# Substitutions in an antibody Fv against the 13 kDa ribonucleoprotein-associated protein

The starting design was an antibody Fv modelled against the eukaryotic 13 kDa ribonucleoprotein-associated protein.

Target sequence: MSAQPNPKAFPLANAQLTNQILDLIQQAQHYKQLKKGANEATKTLNRGICEFIVMTADVEPIEIVLHLPLLCEDKNVPYVFLPSKTALGRACGVSRPVIAASVTTNEARELNAQIQAVKNEIEKLLI

Starting design: VH: DVQLKQSGSSLVQPSQSLSVTCTVSGFSRTYQGIHWVRQSPGKGLEWLGVINYLGKEFYNAAFISRLSITKDNSKSQVFFKMNSLQARDTAIYYCARMGLGPLRRRNTPYWGQGTSVTVSS VL: DIQVTQTPSSLSASLGGKVTITCKTSQDIGRRLAWYQHKPGKGPRLLIHYTPRLQPGIPSRFSGSGSGRDYSFSISNLEPEDIATYYCLQGNNGVTFGGGTKLEIK

Backbone model:
């Protein structure tokens, strides 16, 4: 059974952008700029501390994350889907799948340029 | 129901600019991209550009040097301007939400009524 | 920019028959392809999105398929109201319309 991307997982990052995002997420975990899970992501959006949101295209049912695109649009926050919840879980530093994550703001300079570069690439997909 | 209403001039002299305003009603905000598309006589549909909910603009490369798309969220309006029109730019110009993102009802496709533009000699 | 080649440019078919239109793209578009119907004096009408997904209210005699760079669209049991120009549209990287297929029913 070949996997086709869920059409509701829009926009979907390509392989190059996916790898760039997963690398940033690993670093964001180290700098404590990462919140994992759909509920925690929602909280960061409501608190105005979210730089961007990632979700996964292989979550079932996908509807459990679909409030996040609407909230991101209301809060003017970029968002994107990645192909694999297992890969996101590993990037987040946990042994379980992660279906959504939030990269949060921090005054620390170490990640600002990389976060902005990723946001710029995500924004090109949001048409 | 959501409606896109277009206003702007329809008769343009050569080398002048076309300005069209697209007003979105039925929702108080524009959350997804508003696209601009034209249909010229003898040609099919051509995509011209888009402005998304973040205010980011993306243009067809063939038109980028003479297009400007801007918006005013408080008035639910998107503004299309195309400079240096010539006879070949005679077309029907549409604003649209094209339904490219199937996630939500707000991405349901809606098209403006069209603005028929004639570039006279 | 992704290029889209739509064939044929025109078709003539009998009522009750079947027609097939194809679109080829210059790159893999991940099935982010749509089909529009356009009639004179009316705005374009979306029939199918994400390759096979019918819009609400569109009869099942319309169908789409494909993957990668190769996509097709079919109308079966042709009716007089199907006289129109049909366009494919890719939405994966920017937007590109196919050249259109003018359908006439003889």
């Amino acid at each position: 059974m070949s996997a086709q991307p869920n059409p509701k997982a829009f926009p979907l990052a390509n392989a190059q952008l996916t790898n760039q995002i997963l690398d940033l997420i690993q670093q964001a975990q180290h700098y404590k700029q990462l919140k994992k899970g759909a509920n925690e992501a929602t909280k960061t959006l409501n608190r105005g501390i979210c730089e961007f949101i990632v979700m996964t295209a292989d979550v079932e049912p996908i509807e459990i994350v679909l409030h996040l695109p609407l909230l991101c649009e209301d809060k003017n926050v970029p968002y994107v889907f990645l192909p694999s919840k297992t890969a996101l879980g590993r990037a987040c530093g946990v042994s379980r799948p992660v279906i959504a994550a939030s990269v949060t703001t921090n005054e620390a300079r170490e990640l600002n340029a990389q976060i902005q570069a990723v946001k710029n690439e995500i924004e090109k997909l949001l048409i | 129901d959501v409606q896109l209403k277009q206003s702007g001039s329809s008769l343009v002299q050569p080398s002048q600019s076309l300005s069209v305003t697209c007003t979105v009603s039925g929702f108080s905000r524009t959350y997804q991209g508003i696209h601009w598309v034209r249909q010229s006589p003898g040609k099919g549909l051509e995509w011209l550009g888009v402005i998304n909910y973040l205010g980011k603009e993306f243009y067809n490369a063939a038109f980028i040097s003479r297009l400007s798309i801007t918006k005013d969220n408080s008035k639910s309006q998107v503004f299309f301007k195309m400079n240096s029109l010539q006879a070949r730019d005679t077309a029907i110009y549409y604003c649209a939400r094209m339904g490219l993102g199937p996630l939500r009802r707000r991405n349901t496709p809606y098209w403006g009524q069209g603005t028929s533009v004639t570039v006279s000699s | 920019d992704i290029q889209v080649t739509q064939t044929p440019s025109s078709l003539s078919a009998s009522l009750g028959g079947k027609v097939t239109i194809t679109c080829k793209t210059s790159q893999d578009i991940g099935r982010r392809l749509a089909w529009y119907q356009h009639k004179p004096g009316k705005g374009p009408r979306l029939l199918i999105h994400y390759t096979p997904r019918l819009q609400p209210g569109i009869p099942s005699r319309f169908s789409g398929s494909g993957s990668g760079r190769d996509y097709s669209f079919s109308i079966s049991n042709l009716e007089p109201e199907d006289i129109a120009t049909y366009y494919c549209l890719q939405g994966n990287n920017g937007v590109t319309f196919g050249g259109g297929t003018k359908l006439e029913i003889k």

All structures and binding effects were computed from modelled interfaces, not measured. Binder residues are marked VH or VL and numbered sequentially along each chain; unmarked residues belong to the target.

The Fv sat with CDR-H2 against the target's C-terminal stretch, from E123 to I127. VH R104 and VH R106 formed salt bridges with an acidic patch comprising E73 and D74. Near the target's N-terminus, CDR-H3 and VL R32 covered F10, while other VL residues reached Q4 and P7.

## Candidate 1: VH Q32L + VH Y53V

VH Q32 hydrogen-bonded to E73, while VH Y53 lay against E73, Y79 and L126 and bonded to the V77 backbone. The change was predicted to be neutral for binding. The leucine only grazed the target, and the valine kept just the E73 contact. New packing by neighbouring residues on L126 and I127 may have compensated. The starting design was retained.

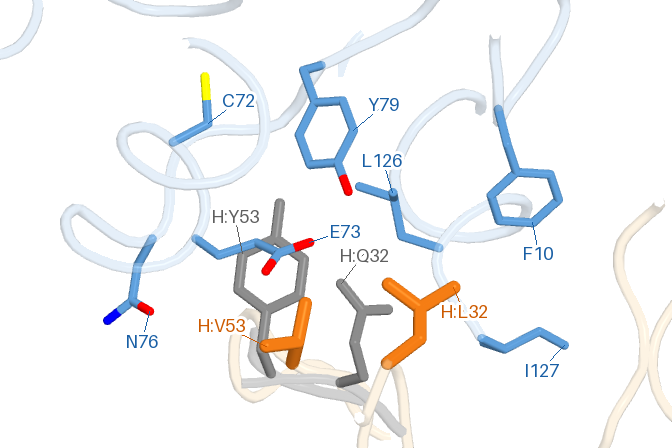
VH Q32L + VH Y53V near target E73, Y79 and L126, with old side chains gray, new ones orange and target residues blue. The close-ups each come from a single predicted structure, whose polar contacts are dashed; the description keeps to bonds found in a majority of the models.

## Candidate 2: VH N52S + VH Y53N

VH N52 hydrogen-bonded to the L126 backbone, next to the packed ring of VH Y53. Predicted binding strength for this variant seemed level with the starting design, which stayed in place. Both new residues made little contact, but the Fv shifted and CDR-H3 gained packing on P11, L70 and L126, possibly offsetting the loss.

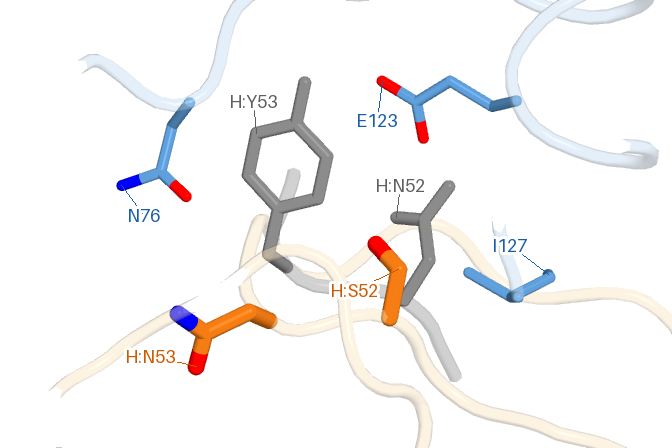
VH N52S + VH Y53N near target N76, E123 and I127, with the old binder laid onto the new pose.

## Candidate 3: VH V50E + VH R104Y

VH V50 touched I127. VH R104 rested on P69 and L70, paired with E73 and hydrogen-bonded to Y79. The substitutions greatly reduced predicted affinity for the target and were dropped. No reliable pose emerged. A carboxylate beside hydrophobic I127 would plausibly be costly, although neither substitution was tested alone.

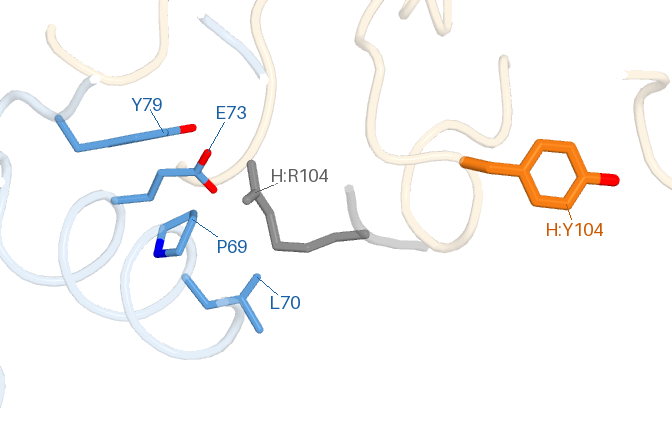
VH R104Y near target P69, L70, E73 and Y79, with the variant laid onto the earlier pose.

## Candidate 4: VH F58Y + VH L103F

VH F58 lay across E123, K124 and I127, and VH L103 met F10. The change was predicted to hurt binding severely and was discarded. The tyrosine kept its packing and added hydrogen bonds to the target backbone, but the new phenylalanine met L66 instead of F10, and VH R104 lost its salt bridge. Disturbance of CDR-H3 may have outweighed the added bonds.

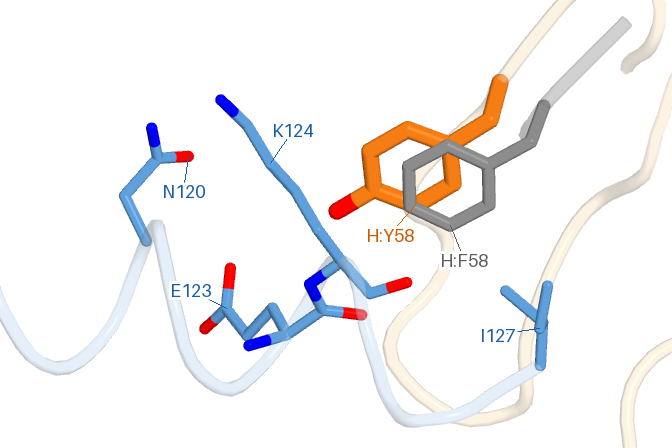
VH F58Y beside target N120, E123, K124 and I127.

## Candidate 5: VH Y53L + VH R104P

Both old residues contacted E73 and Y79, the tyrosine by packing and the arginine through polar bonds. Modelled binding strength seemed higher than for the starting design, making this the best design so far.

VH L53 packed against E73 and L126 and formed a backbone-to-backbone hydrogen bond with L126, while VH L54 gained contact with both. The proline had no lasting target contact. Leucine may have seated CDR-H2 better, or proline, which restricts its own backbone, may have steadied CDR-H3.

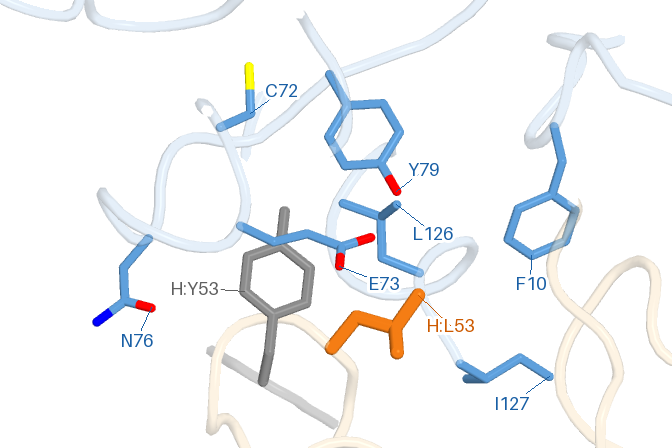
VH Y53L among target E73, Y79, L126 and I127.

## Candidate 6: VH N52V + VH K56N

VH N52 now bonded to the backbones of E123 and L126 and touched I127, while VH K56 formed a salt bridge with E123. The substitutions sharply reduced computed affinity and were not kept. The new asparagine bonded to N120 and E123, but the valine scarcely reached the target. The pose shifted and VH L53 left L126, perhaps because valine's side chain could not supply the hydrogen bonds that positioned the loop.

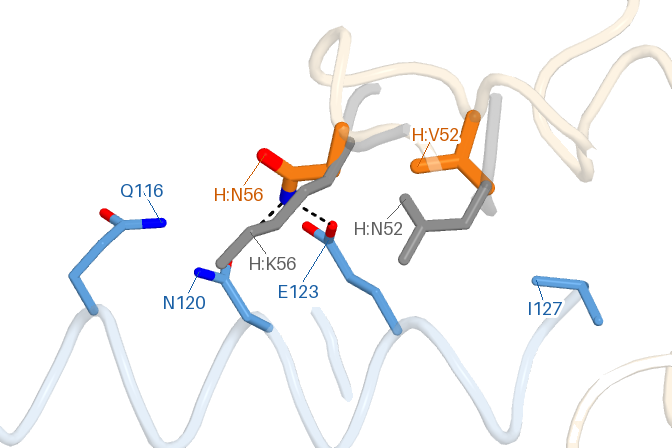
VH N52V + VH K56N near target N120, E123 and I127, with the old binder laid onto the new pose.

## Candidate 7: VH N52I + VH L100I

VH N52 held the target's C-terminal backbone, whereas VH L100 merely brushed F10. In the prediction, this change hurt binding badly, and it was set aside. The pose was too uncertain to interpret, though a nonpolar replacement for VH N52 would again remove side-chain hydrogen bonds.

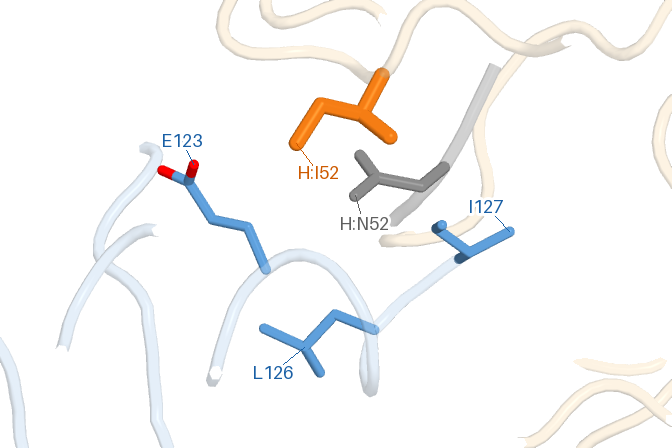
VH N52I beside target E123, L126 and I127.

## Candidate 8: VH P102F + VL R32Y

Both original residues lay against F10, and VL R32 also bonded to the A9 backbone. Predicted binding strength seemed far lower than for the best design so far. The phenylalanine contacted P7 and K8 instead of F10, while the tyrosine kept F10 and bonded to the P7 and A9 backbones. Contacts with L70 and E73 were lost elsewhere, suggesting that the rings fitted at the expense of the wider interface.

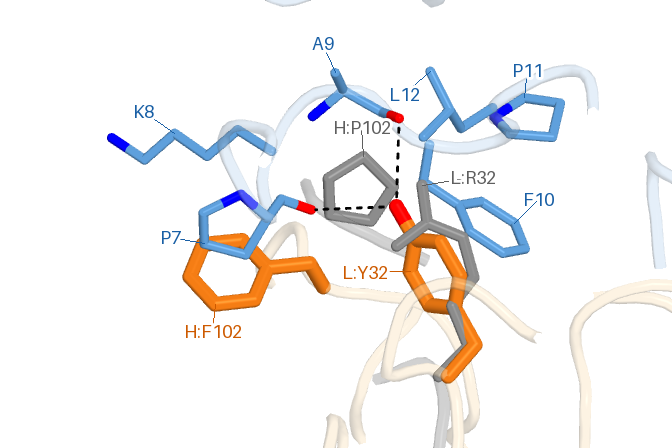
VH P102F + VL R32Y near target P7, K8, A9 and F10.

## Candidate 9: VH N52D + VH K56L

VH N52 and VH K56 engaged the backbone and side chain of E123, respectively. The substitutions strongly reduced modelled affinity and were dropped. No dependable pose was found. Adding a negative charge while removing a positive one probably suited acidic E123 poorly, and aspartate cannot donate hydrogen bonds as asparagine's amide does.

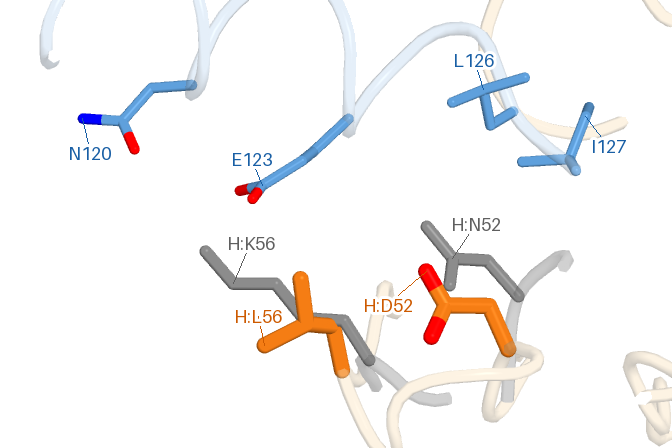
VH N52D + VH K56L near target E123, L126 and I127, with the variant laid onto the earlier pose.

## Candidate 10: VH R29L + VL R32Y

VH R29 touched D74 and bonded to N76 and the E73 backbone; VL R32 contacted A9 and F10. The change was computed to hurt binding greatly, so candidate 5 remained the best design so far. The leucine made no stable contact, the tyrosine kept only F10, and VH L53 lost its bond to L126. VL R32Y had now appeared in two large losses, which cast suspicion on it without isolating its effect.

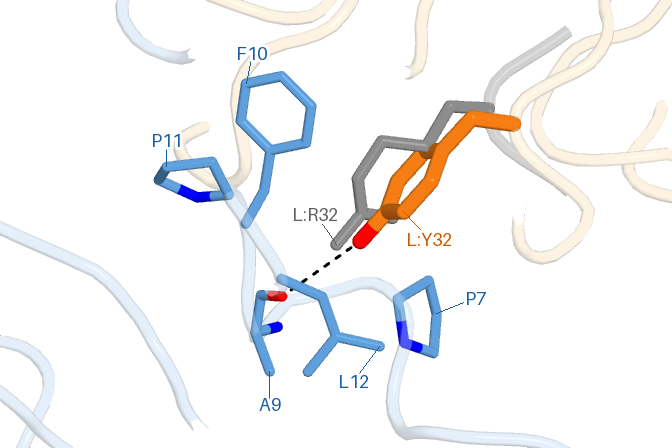
VL R32Y beside target P7, A9 and F10.

## Candidate 11: VH Y31K + VH R105P

Neither old residue had a persistent target contact in the best design so far. Predicted binding strength for the variant seemed higher, and both substitutions were carried forward.

VH K31 bonded to the E73 backbone, while the proline stayed off the target. The pose shifted, bringing VH P102 onto P7 and VH L103 onto P7 and K8, although VH K56 lost its salt bridge. Lysine plausibly suited the acidic patch, and the proline may have favoured the new loop placement.

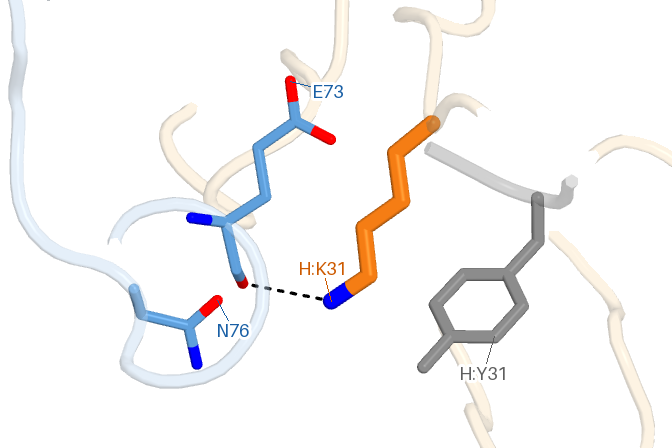
VH Y31K near target E73 and N76, with the old binder laid onto the new pose.

## Candidate 12: VH G101R + VL G94L

VH G101 only skimmed F10, as VL G94 did K124 and I127. The substitutions enhanced predicted affinity for the target and joined the best design so far.

VH R101 packed against F10, formed a salt bridge with E73 and hydrogen-bonded to Y79, recovering polar contacts once made by VH R104. VL L94 rested on K124 and bonded to it backbone to backbone, and VH L100 gained I127. Both new side chains probably filled space that the glycines had left empty.

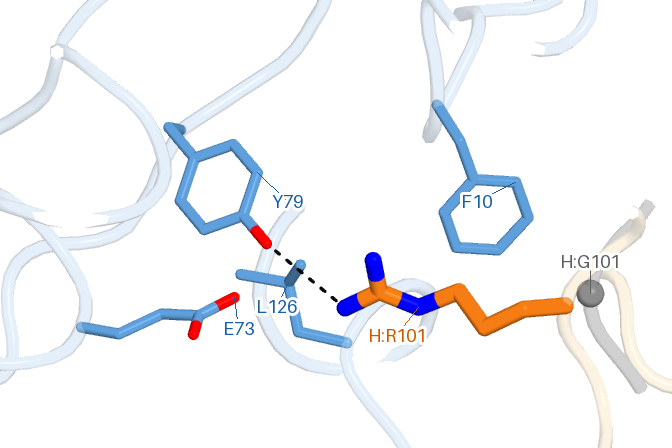
VH G101R among target F10, E73, Y79 and L126.

## Candidate 13: VH L53H + VH F58M

VH L53 contacted E73 and L126, and VH F58 covered N120, E123 and K124. The change was expected to hurt binding and was not kept. Histidine lost both the packing and the backbone bond with L126, and methionine lost N120. VH V50 and VH N52 also parted from I127, pointing to a looser CDR-H2 hold on the C-terminus.

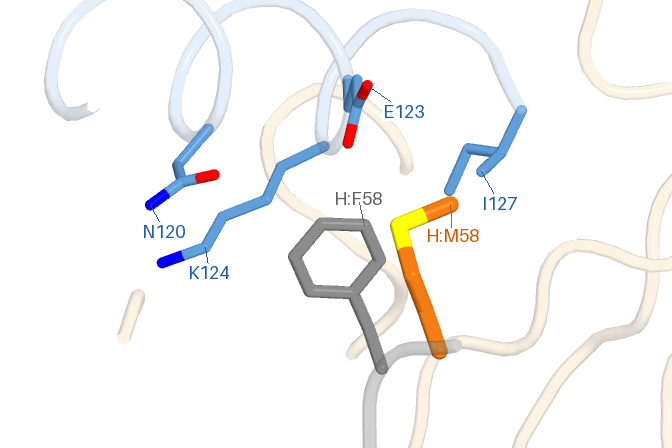
VH F58M beside target N120, E123, K124 and I127.

## Candidate 14: VH E57P + VH P109E

Neither residue consistently touched the target. Computed binding strength seemed level with the best design so far, which was retained. The replacements also stayed clear of the target. VH K56 regained its salt bridge with E123 while VL R32 lost F10, effects that may have been small or mutually offsetting.

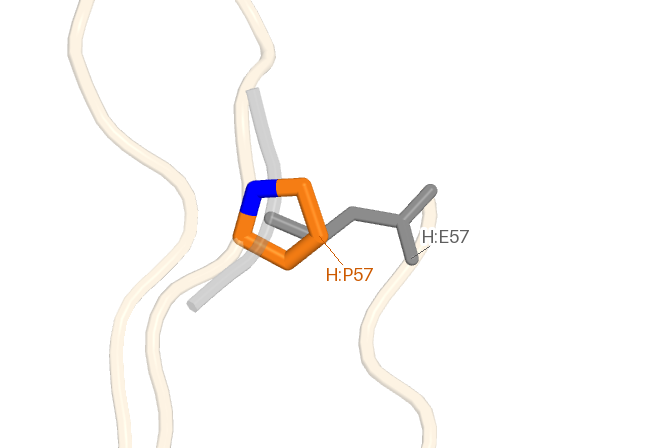
VH E57P, with no target residue close enough to be drawn.

## Candidate 15: VH L103G + VL N93D

VH L103 lay on P7 and K8, while VL N93 lightly touched E121 and K124. The substitutions reduced predicted affinity and were discarded. Glycine lost the leucine's packing, the aspartate formed no salt bridge with K124, and VL R32 slipped off F10. Poorer coverage of the target's N-terminal loop was a likely cause.

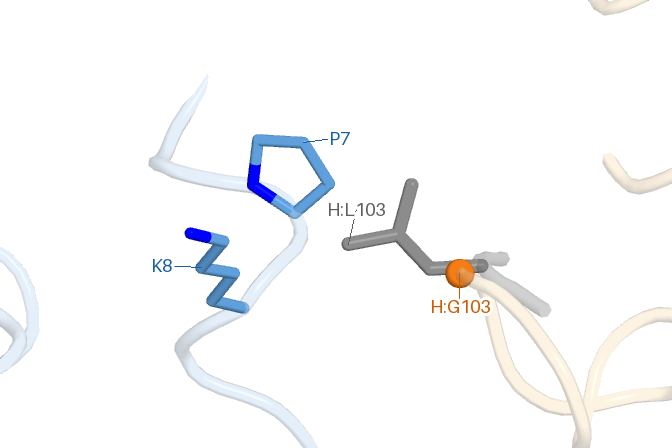
VH L103G beside target P7 and K8.

## Candidate 16: VH M98L + VH L103G

VH M98 made no regular target contact, unlike VH L103 on P7 and K8. The change was predicted to hurt binding and was dropped. Neither new residue engaged the target, and VH L100 lost I127. Two losses sharing VH L103G suggested that the leucine mattered, through its packing or because glycine made the loop too flexible.

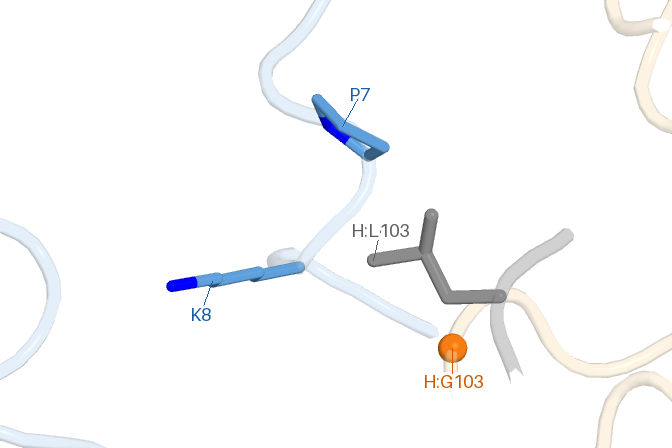
VH L103G in this candidate, near target P7 and K8.

## The final design and what the target wants

Candidate 12 was the overall best, with far better predicted binding than the start. It carried VH Y31K + VH Y53L + VH G101R + VH R104P + VH R105P + VL G94L, and its interface was modelled with confidence.

Final design: VH: DVQLKQSGSSLVQPSQSLSVTCTVSGFSRTKQGIHWVRQSPGKGLEWLGVINLLGKEFYNAAFISRLSITKDNSKSQVFFKMNSLQARDTAIYYCARMGLRPLPPRNTPYWGQGTSVTVSS VL: DIQVTQTPSSLSASLGGKVTITCKTSQDIGRRLAWYQHKPGKGPRLLIHYTPRLQPGIPSRFSGSGSGRDYSFSISNLEPEDIATYYCLQGNNLVTFGGGTKLEIK

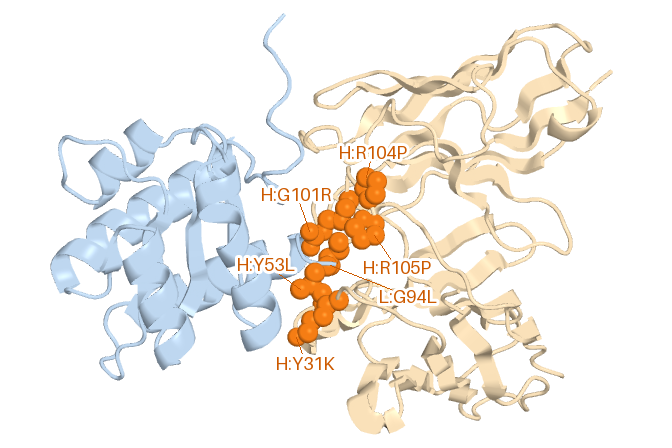
The final complex, with the target pale blue, the binder pale orange and side chains that differ from the start as orange spheres.

The predictions favoured a binder that held three regions together. At the target's C-terminus, they favoured nonpolar packing combined with hydrogen bonds to the target backbone. VH L53 and VH L54 covered L126, VH V50 and VH L100 met I127, and VH F58 and VL L94 lay on K124, while the small, neutral, polar VH N52 bonded to E123.

Around acidic E73, they favoured positive side chains: VH K31, VH R106 and VH R101, which also reached F10 and Y79. Along the N-terminal loop, they favoured nonpolar VH P102 and VH L103 over P7, K8 and F10, with VL R32 alongside and the added prolines possibly shaping CDR-H3.

The predictions disfavoured candidates with nonpolar or acidic replacements for VH N52, an acid at VH V50, aromatic rings at VH P102 or VL R32, or glycine or phenylalanine at VH L103. Both candidates that replaced VH F58 also fell behind. Because every substitution came with a partner, these single-position preferences remain inferences.